# Sequence changes in a nanobody against ribosomal protein bL21

The target is large ribosomal subunit protein bL21.

Target sequence: MYAIIKTGGKQIKVEEGQTVYIEKLAAEAGETVTFEDVLFVGGDNVKVGNPTVEGATVTAKVEKQGRAKKITVFRYKPKKNVHKKQGHRQPYTKVTIEKINA

Starting nanobody, numbered sequentially along the chain: QVQLQESGGGLVQAGGSLRLSCAASGNLFNVYSMGWYRQAPGKEREFVAGIDRYGTINYADSVKGRFTISRDNAKNTVYLQMNSLKPEDTAVYYCAVSLRISSYSGNYEKYWGQGTQVTVSS

Structure prediction before any mutation:
Amino acid sequence: MYAIIKTGGKQIKVEEGQTVYIEKLAAEAGETVTFEDVLFVGGDNVKVGNPTVEGATVTAKVEKQGRAKKITVFRYKPKKNVHKKQGHRQPYTKVTIEKINA
Amino acid sequence: QVQLQESGGGLVQAGGSLRLSCAASGNLFNVYSMGWYRQAPGKEREFVAGIDRYGTINYADSVKGRFTISRDNAKNTVYLQMNSLKPEDTAVYYCAVSLRISSYSGNYEKYWGQGTQVTVSS
């Protein structure tokens, strides 16, 4: 059984026991969060949301809050060999999916 | 705004028990969860126990089996029953509520109580 949830403006496919990285939540490590926006439940008993599956939730344990590894963005102008270097670290919440309540 | 009033802290000997209470008042329309956090001197604040609006309960591993969170929805009050207390449980205990600001971004605003001191001796 799997679910598609909407969090942080993104749709994410999740399964029980899976660890995923999502848009940052205001939650502490060790805290359980419940995702309310379940768009689809797949498996033996398919449920399609309109726009959400009524009464469906997904619970997850917050493993940590963090930022993605720093990435460097280069802009290259062939005629001048000009380079721009930009660092960016996207905030995230690492969660482990505990239960899909469908 | 949300107001939180904590009570029940104090001094207790190791092996003893305390019960913390946290009454919430104000604009509680979008309360998503209520919980307990603690901060010992020189340490970061850590999660202890929480209960969400669906009744899902979660404990930190360090307190599981010894602490029990409960909620009285009619009074908007959350309780923390702390049994088998250890000196390591000594901390300021904070009640917090999380309000859901936006379903699209998953944003929650957290409101904190003033904290209540729990001291476990010997």
């Amino acid at each position: 059984m799997y679910a598609i949830i909407k969090t942080g403006g993104k749709q994410i496919k999740v399964e029980e026991g899976q660890t995923v990285y999502i848009e940052k939540l205001a939650a502490e490590a060790g805290e359980t969060v419940t995702f309310e926006d379940v768009l689809f439940v797949g498996g033996d008993n398919v449920k399609v949301g309109n726009p959400t599956v009524e009464g469906a939730t997904v619970t997850a344990k917050v493993e940590k809050q963090g930022r993605a590894k720093k990435i460097t963005v280069f802009r290259y102008k062939p005629k001048k060999n000009v380079h721009k270097k930009q660092g960016h670290r996207q905030p995230y919440t690492k969660v482990t999916i505990e239960k899909i309540n469908a | 705004q949300v107001q939180l009033q904590e009570s029940g802290g104090g001094l207790v000997q190791a092996g003893g028990s305390l019960r913390l209470s946290c009454a919430a008042s104000g604009n509680l329309f979008n309360v998503y969860s209520m919980g307990w956090y603690r901060q010992a001197p020189g340490k970061e604040r850590e999660f202890v126990a929480g209960i969400d609006r669906y009744g899902t309960i979660n404990y930190a591993d360090s307190v599981k089996g010894r602490f029990t969170i409960s909620r009285d929805n009619a009074k908007n009050t959350v309780y923390l029953q702390m049994n088998s207390l250890k000196p390591e449980d000594t901390a300021v205990y904070y009640c917090a509520v999380s309000l859901r600001i936006s379903s699209y971004s998953g944003n929650y605003e957290k409101y904190w109580g003033q904290g209540t001191q729990v001291t476990v001796s010997s």

All structures and binding outcomes here are computed predictions, and none comes from an experiment.

## Mutant 1: N58G, R100S

With N58G in CDR2 and R100S in CDR3, interaction with the target is predicted to be disfavoured relative to the parent, the best design so far and here the starting nanobody. The changes remove an amide and a positive charge. Neither design has a reliable modelled pose, so contacts cannot explain the loss.

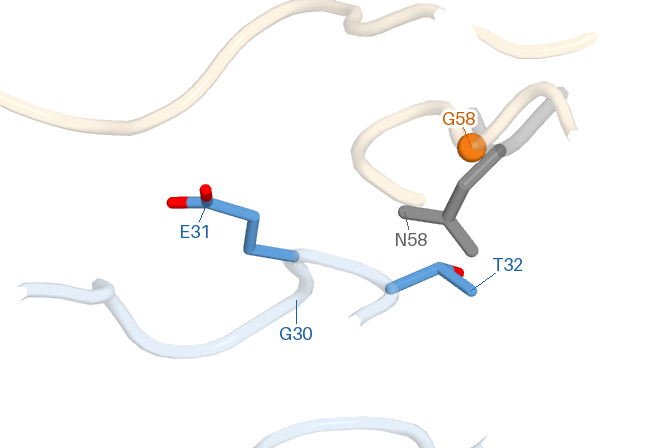
N58G with target Gly30, Glu31 and Thr32, with the old side chain in gray, the new residue in orange and the target in blue. Only one of the repeated predictions is pictured each time, with dashes for its possible hydrogen bonds; some don't hold up in repeat predictions, and the text doesn't count them.

## Mutant 2: Y54G, N58S

Taken together, Y54G and N58S may well weaken predicted binding relative to the parent. CDR2 loses an aromatic ring and may become more flexible, but the placement is again too uncertain to show a cause.

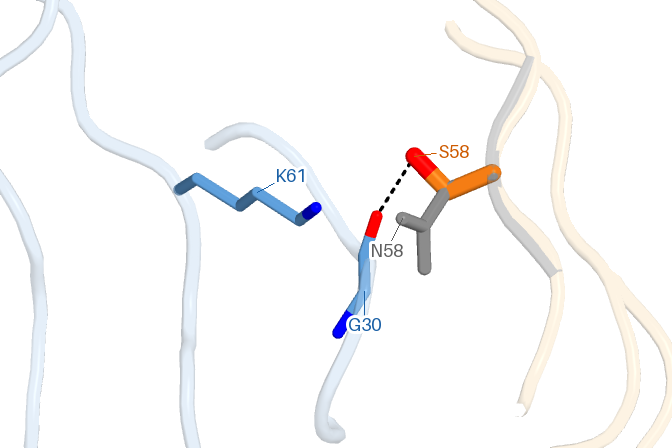
N58S with target Gly30 and Lys61, the parent overlaid on the mutant's pose.

## Mutant 3: N58R

Judged against the parent, N58R confers diminished predicted binding. No dependable contacts are available, but this single change suggests that binder position 58 suits a compact, neutral amide better than a long, charged side chain.

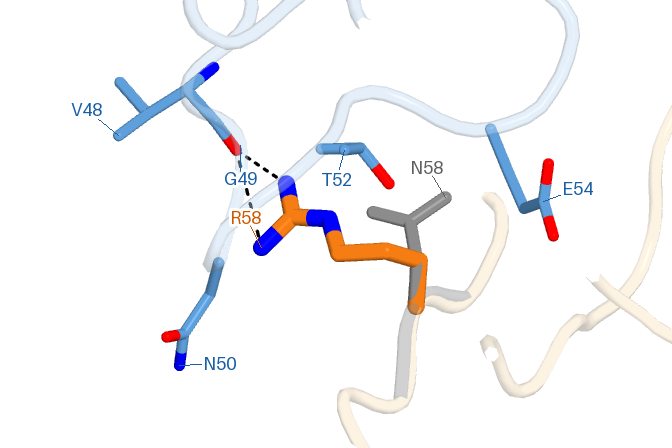
N58R with target Asn50, Thr52 and Glu54, the parent overlaid on the mutant's pose.

## Mutant 4: D52E, Y54F, Y104G, G106I

Consider D52E, Y54F, Y104G and G106I, which together worsen computed binding. CDR2 gets a longer acid and loses a hydroxyl, while CDR3 bulk moves from position 104 to 106. The pose remains unresolved, and no one change can be blamed.

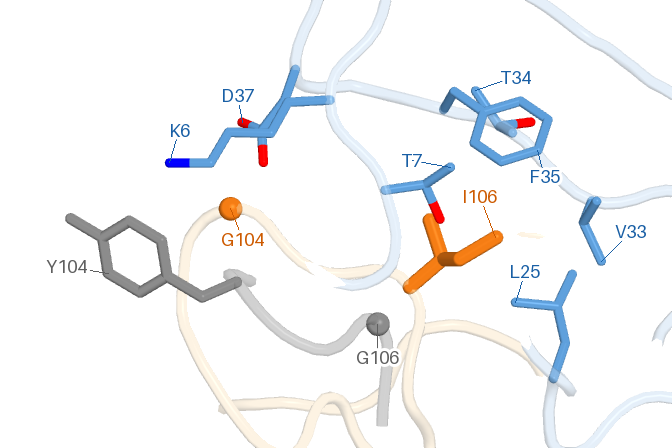
G106I and Y104G with target Lys6, Thr7, Phe35 and Asp37.

## Mutant 5: Y54R, Y108W

The complex with the Y54R, Y108W mutant is predicted to be about as tight as the parent's. Trading two tyrosines for a cation and a larger ring still yields no trustworthy binding mode. The starting design remains the parent.

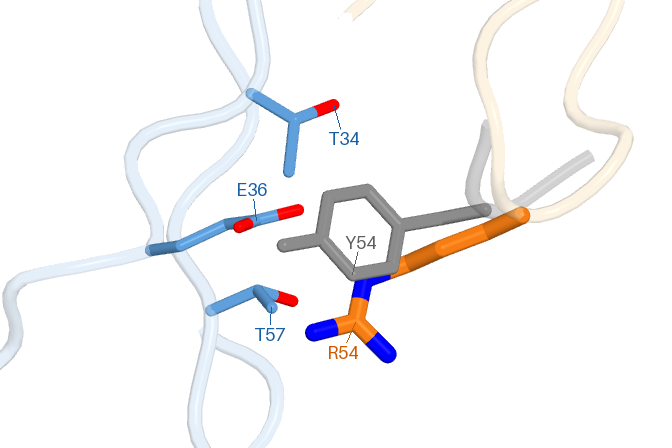
Y54R with target Thr34, Glu36 and Thr57.

## Mutant 6: S103D, Y104N

The binder bearing S103D and Y104N is predicted to engage the target more tightly than the parent does. A well-defined pose appears, in which the backbone of binder Asn104 hydrogen-bonds to target Lys6, while binder Asp103 makes no lasting contact.

Since neither new side chain holds the target directly, the pair may act through the shape of CDR3. Their contributions cannot be separated, and both are carried forward.

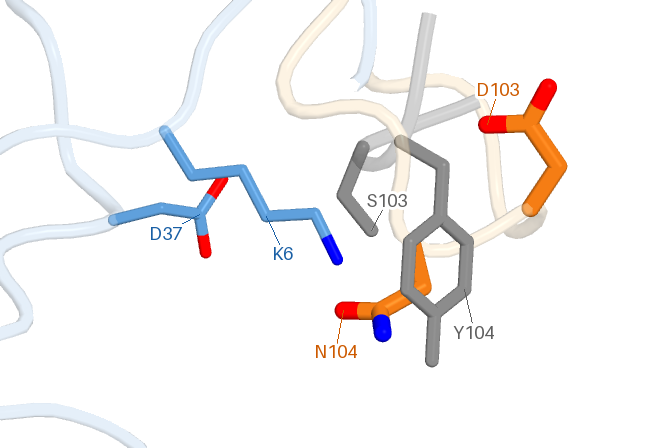
Y104N and S103D with target Lys6 and Asp37.

## Mutant 7: Y54V, R100Y, Y108Q, K110R

With Y54V, R100Y, Y108Q and K110R, interaction is expected to be strongly disfavoured. In the parent, Tyr54 lies against target Thr34, Glu36 and Thr57 and hydrogen-bonds to Glu36. Binder Arg100 forms salt bridges with target Glu36 and Asp37. Binder Lys110 pairs with target Glu31 and bonds to the backbone of target Ala26, which binder Tyr108 only grazes.

The mutant no longer docks convincingly. Removing a cation and a hydrogen-bonding ring from an acidic patch is a plausible cause, though neither change is isolated.

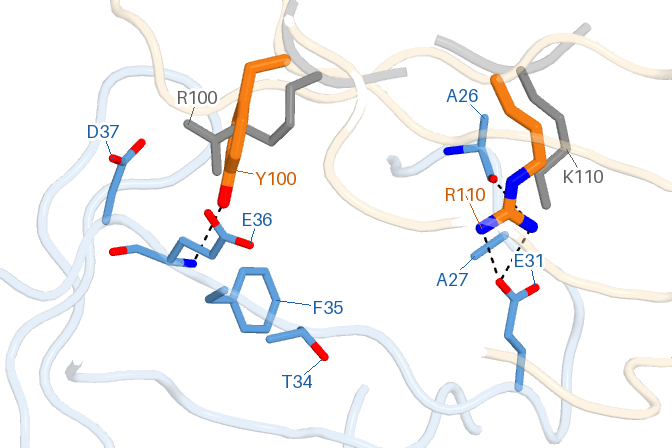
K110R and R100Y with target Ala26, Glu31, Glu36 and Asp37.

## Mutant 8: F29S, Y32F, Y54F, Y108L

Taken as a set, F29S, Y32F, Y54F and Y108L may well make binding far weaker than the parent's, according to the prediction. The defined pose is lost. In the parent, Phe29 and Tyr108 make little or no contact, whereas Tyr32 hydrogen-bonds to the backbone and side chain of target Thr34, and Tyr54 to target Glu36. Phenylalanine keeps each ring but lacks the hydroxyl, which may account for the loss.

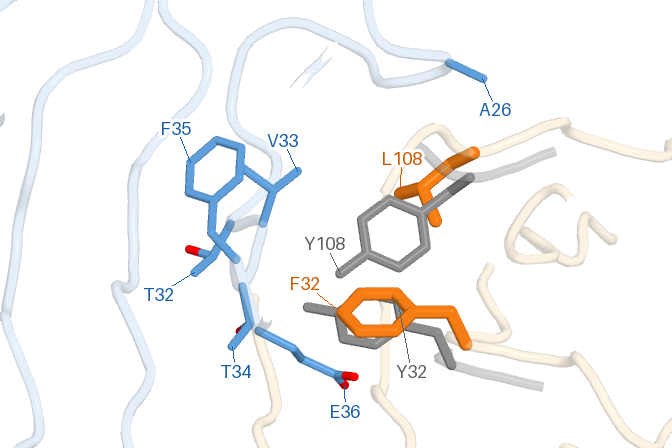
Y32F and Y108L with target Ala26, Thr34 and Glu36.

## Mutant 9: S105H, G106N

Against the parent, S105H and G106N confer diminished modelled binding. Binder Ser105 makes backbone-to-backbone hydrogen bonds with target Gly8 and Gly9, and binder Gly106 brushes target Lys6, Thr7 and Asp37. The mutant cannot be placed reliably. This particular pair may disturb the close approach of the two loops.

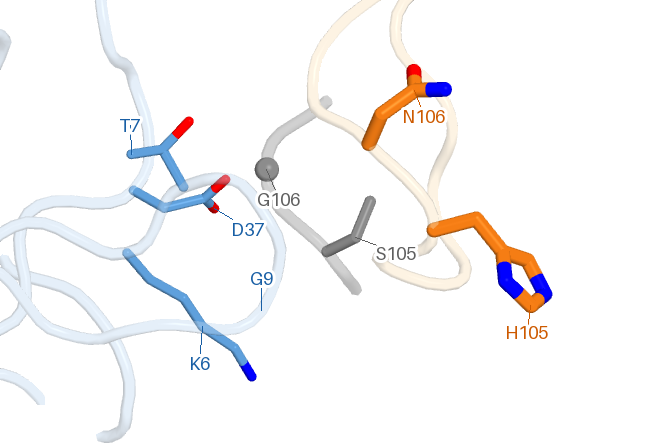
S105H and G106N laid onto the parent's pose, with target Lys6, Thr7, Gly9 and Asp37.

## Mutant 10: S105Y

Consider S105Y, which greatly improves predicted binding. The serine's backbone bonds to target Gly8 and Gly9 give way to a tyrosine resting against target Lys6, Asp37 and Leu39. The ring probably helps by covering the leucine and the aliphatic part of the lysine while tolerating polar neighbours.

Elsewhere, binder Tyr108 gains a hydrogen bond to target Glu36. Binder Tyr32 loses its bond to the target Thr34 side chain, and binder Asn107 its bond to the target Gly8 backbone. The trade is favourable overall, and S105Y joins the parent.

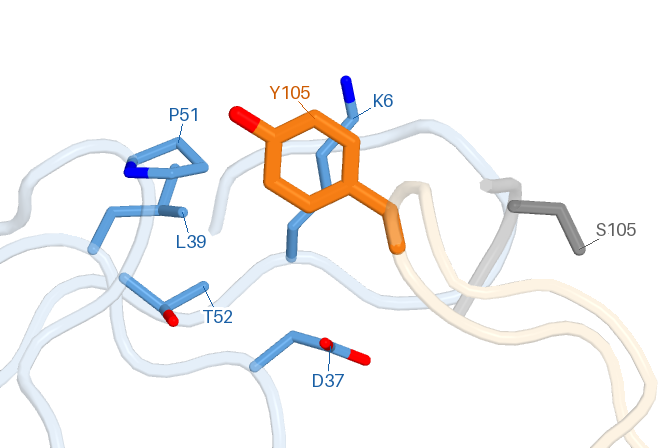
S105Y with target Lys6, Asp37 and Leu39, the previous binder overlaid on the new pose.

## Mutant 11: F29S, G106D

The complex with the F29S, G106D mutant is computed to be much weaker than the parent's. Binder Phe29 has no persistent contact, and binder Gly106 just reaches target Asp37. The mutant has no settled pose. In this sequence, aspartate may be repelled by Asp37 or restrict a turn that glycine allows.

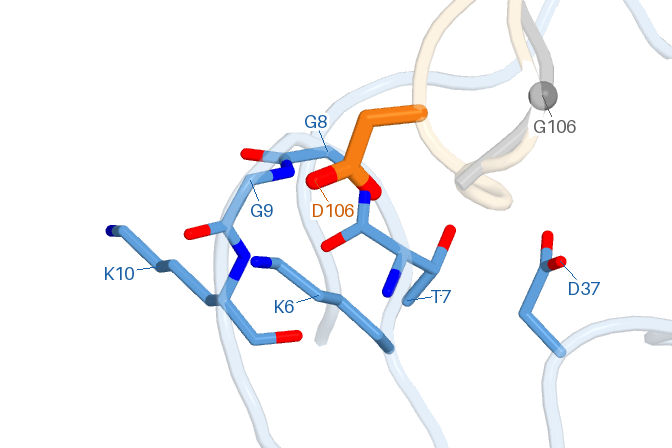
G106D laid onto the parent's pose, with target Lys6, Thr7, Gly8 and Asp37.

## Mutant 12: S98T, G106D

The binder bearing S98T and G106D is expected to engage the target about as tightly as the parent does. Where glycine only skims target Asp37, binder Asp106 sits against target Thr7 and hydrogen-bonds to the backbone of target Gly8. Its charge also lies close to that of Asp37, perhaps cancelling the gain. Binder residue 98 makes no stable contact as serine or threonine. The parent is unchanged.

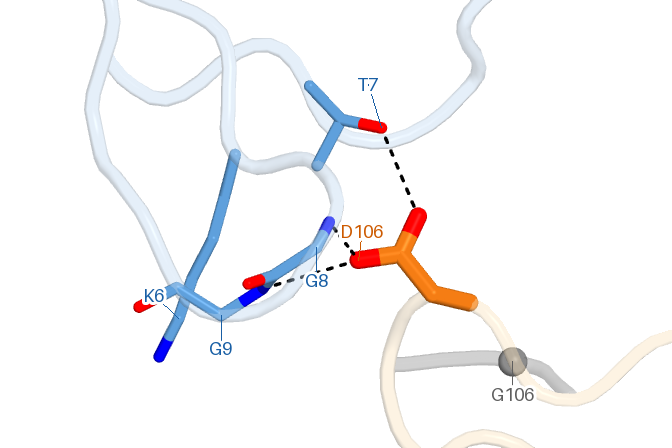
G106D with target Lys6, Thr7, Gly8 and Gly9, the parent overlaid on the mutant's pose.

## Mutant 13: Y32D, T56I

With Y32D and T56I, interaction is predicted to be heavily disfavoured. Binder Tyr32 in CDR1 bonds to the backbone of target Thr34 and leans on Thr34 and Glu36, while binder Thr56 only grazes target Thr32 and Thr34. The mutant's placement becomes uncertain. Replacing the ring with a short acid near Glu36 seems the likelier cause, but T56I may contribute.

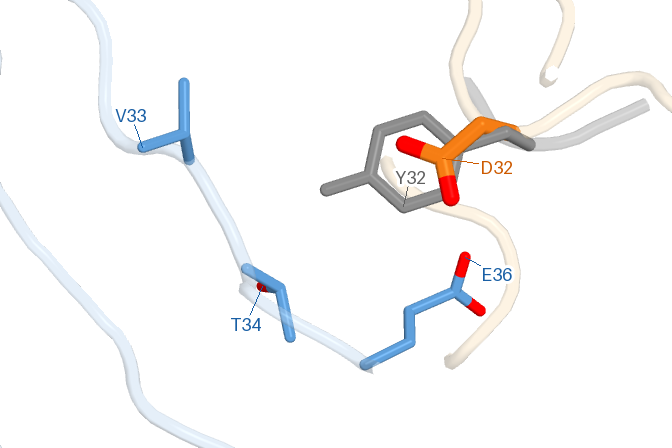
Y32D laid onto the parent's pose, with target Val33, Thr34 and Glu36.

## Mutant 14: D52Y, N58Q, R100Y, G106R

Taken together, D52Y, N58Q, R100Y and G106R may well leave modelled binding far below the parent's. Binder Asp52 and Asn58 hydrogen-bond to target Thr34 and Thr32 respectively. Binder Arg100 pairs with target Glu36 and Asp37, and binder Gly106 lightly touches the latter.

No credible pose survives. Longer side chains may overshoot the threonines, and tyrosine cannot replace the salt bridges, but these effects cannot be disentangled.

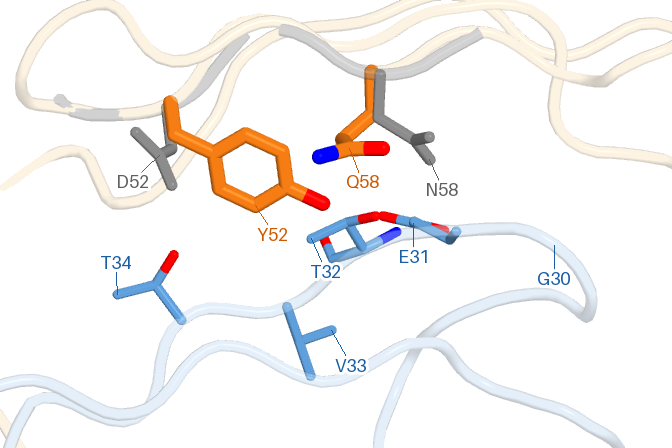
N58Q and D52Y laid onto the parent's pose, with target Glu31, Thr32 and Thr34.

## Mutant 15: G106D

Judged against the parent, G106D confers sharply diminished predicted binding. The glycine at the edge of target Asp37 becomes an acid, and the pose is no longer dependable. This change alone is enough to account for the loss in mutant 11.

Mutant 12 differs only by S98T and roughly matches the parent, so binder Thr98 compensates for Asp106. It has no steady target contact and presumably acts by shaping CDR3.

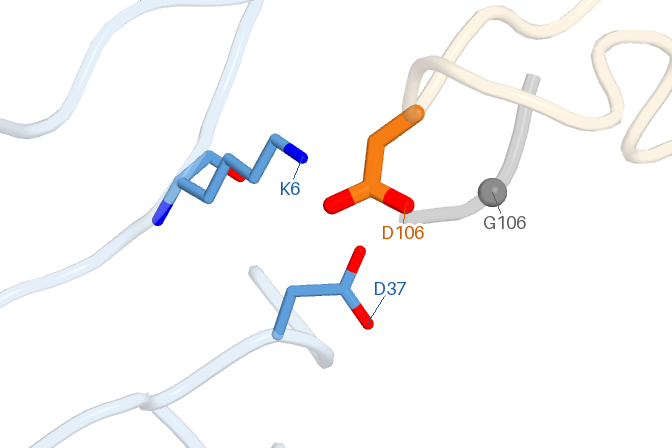
G106D with target Lys6 and Asp37.

## Mutant 16: F29S, S98T, N104R, G106D

Consider F29S, S98T, N104R and G106D, which together improve predicted binding. In place of glycine's glancing contact, binder Asp106 again meets target Thr7 and bonds to the target Gly8 backbone. Its own backbone now also hydrogen-bonds to target Asp37.

Binder positions 29, 98 and 104 make no lasting contact before or after. Comparison with mutant 12 points to F29S, N104R or both. Arginine might offset the loop's negative charge, but the contacts do not establish this. All four changes are kept.

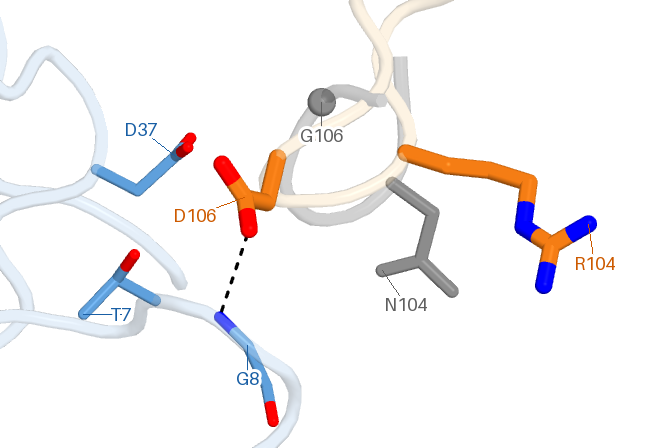
G106D and N104R with target Thr7, Gly8 and Asp37.

## Final design

Mutant 16 is the best design overall, carrying F29S, S98T, S103D, Y104R, S105Y and G106D relative to the start. Its predicted binding is far better than the starting nanobody's, and its interface is modelled with confidence.

Final sequence: QVQLQESGGGLVQAGGSLRLSCAASGNLSNVYSMGWYRQAPGKEREFVAGIDRYGTINYADSVKGRFTISRDNAKNTVYLQMNSLKPEDTAVYYCAVTLRISDRYDNYEKYWGQGTQVTVSS

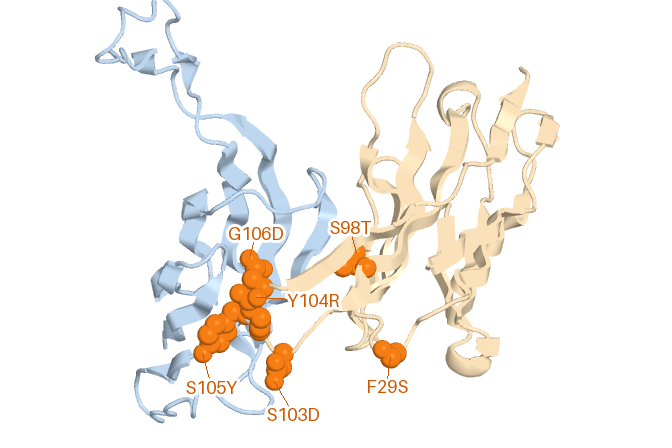
The final complex, with the target in pale blue, the binder in pale orange and side chains that differ from the start as orange spheres.

## What this target wants from a binder

The predictions favour cations and tyrosines around target Glu36 and Asp37. Binder Arg100 forms salt bridges with both and Arg53 with Glu36, while binder Tyr54 and Tyr108 lie against Glu36 and hydrogen-bond to it.

Along the target strand bearing Thr32 and Thr34, they favour hydrogen-bonding side chains, supplied by binder Tyr32 and the short Asp52 and Asn58. Framework Tyr37 and Phe47 cover target Glu28 and Glu31, framework Arg45 pairs with Glu28, and binder Lys110 bonds to the target Ala26 backbone. Most of these roles rest on modelled contacts or grouped changes.

The clearest single gain is tyrosine at binder position 105, against target Lys6, Asp37 and Leu39. Binder position 106 suits glycine, or aspartate when Thr98 accompanies it, so residues without target contacts also matter.

The predictions disfavour Asp106 without Thr98 and, in the starting design, arginine at 58. They also disfavour combinations that remove Arg100 or strip the rings or hydroxyls from binder Tyr32 and Tyr54.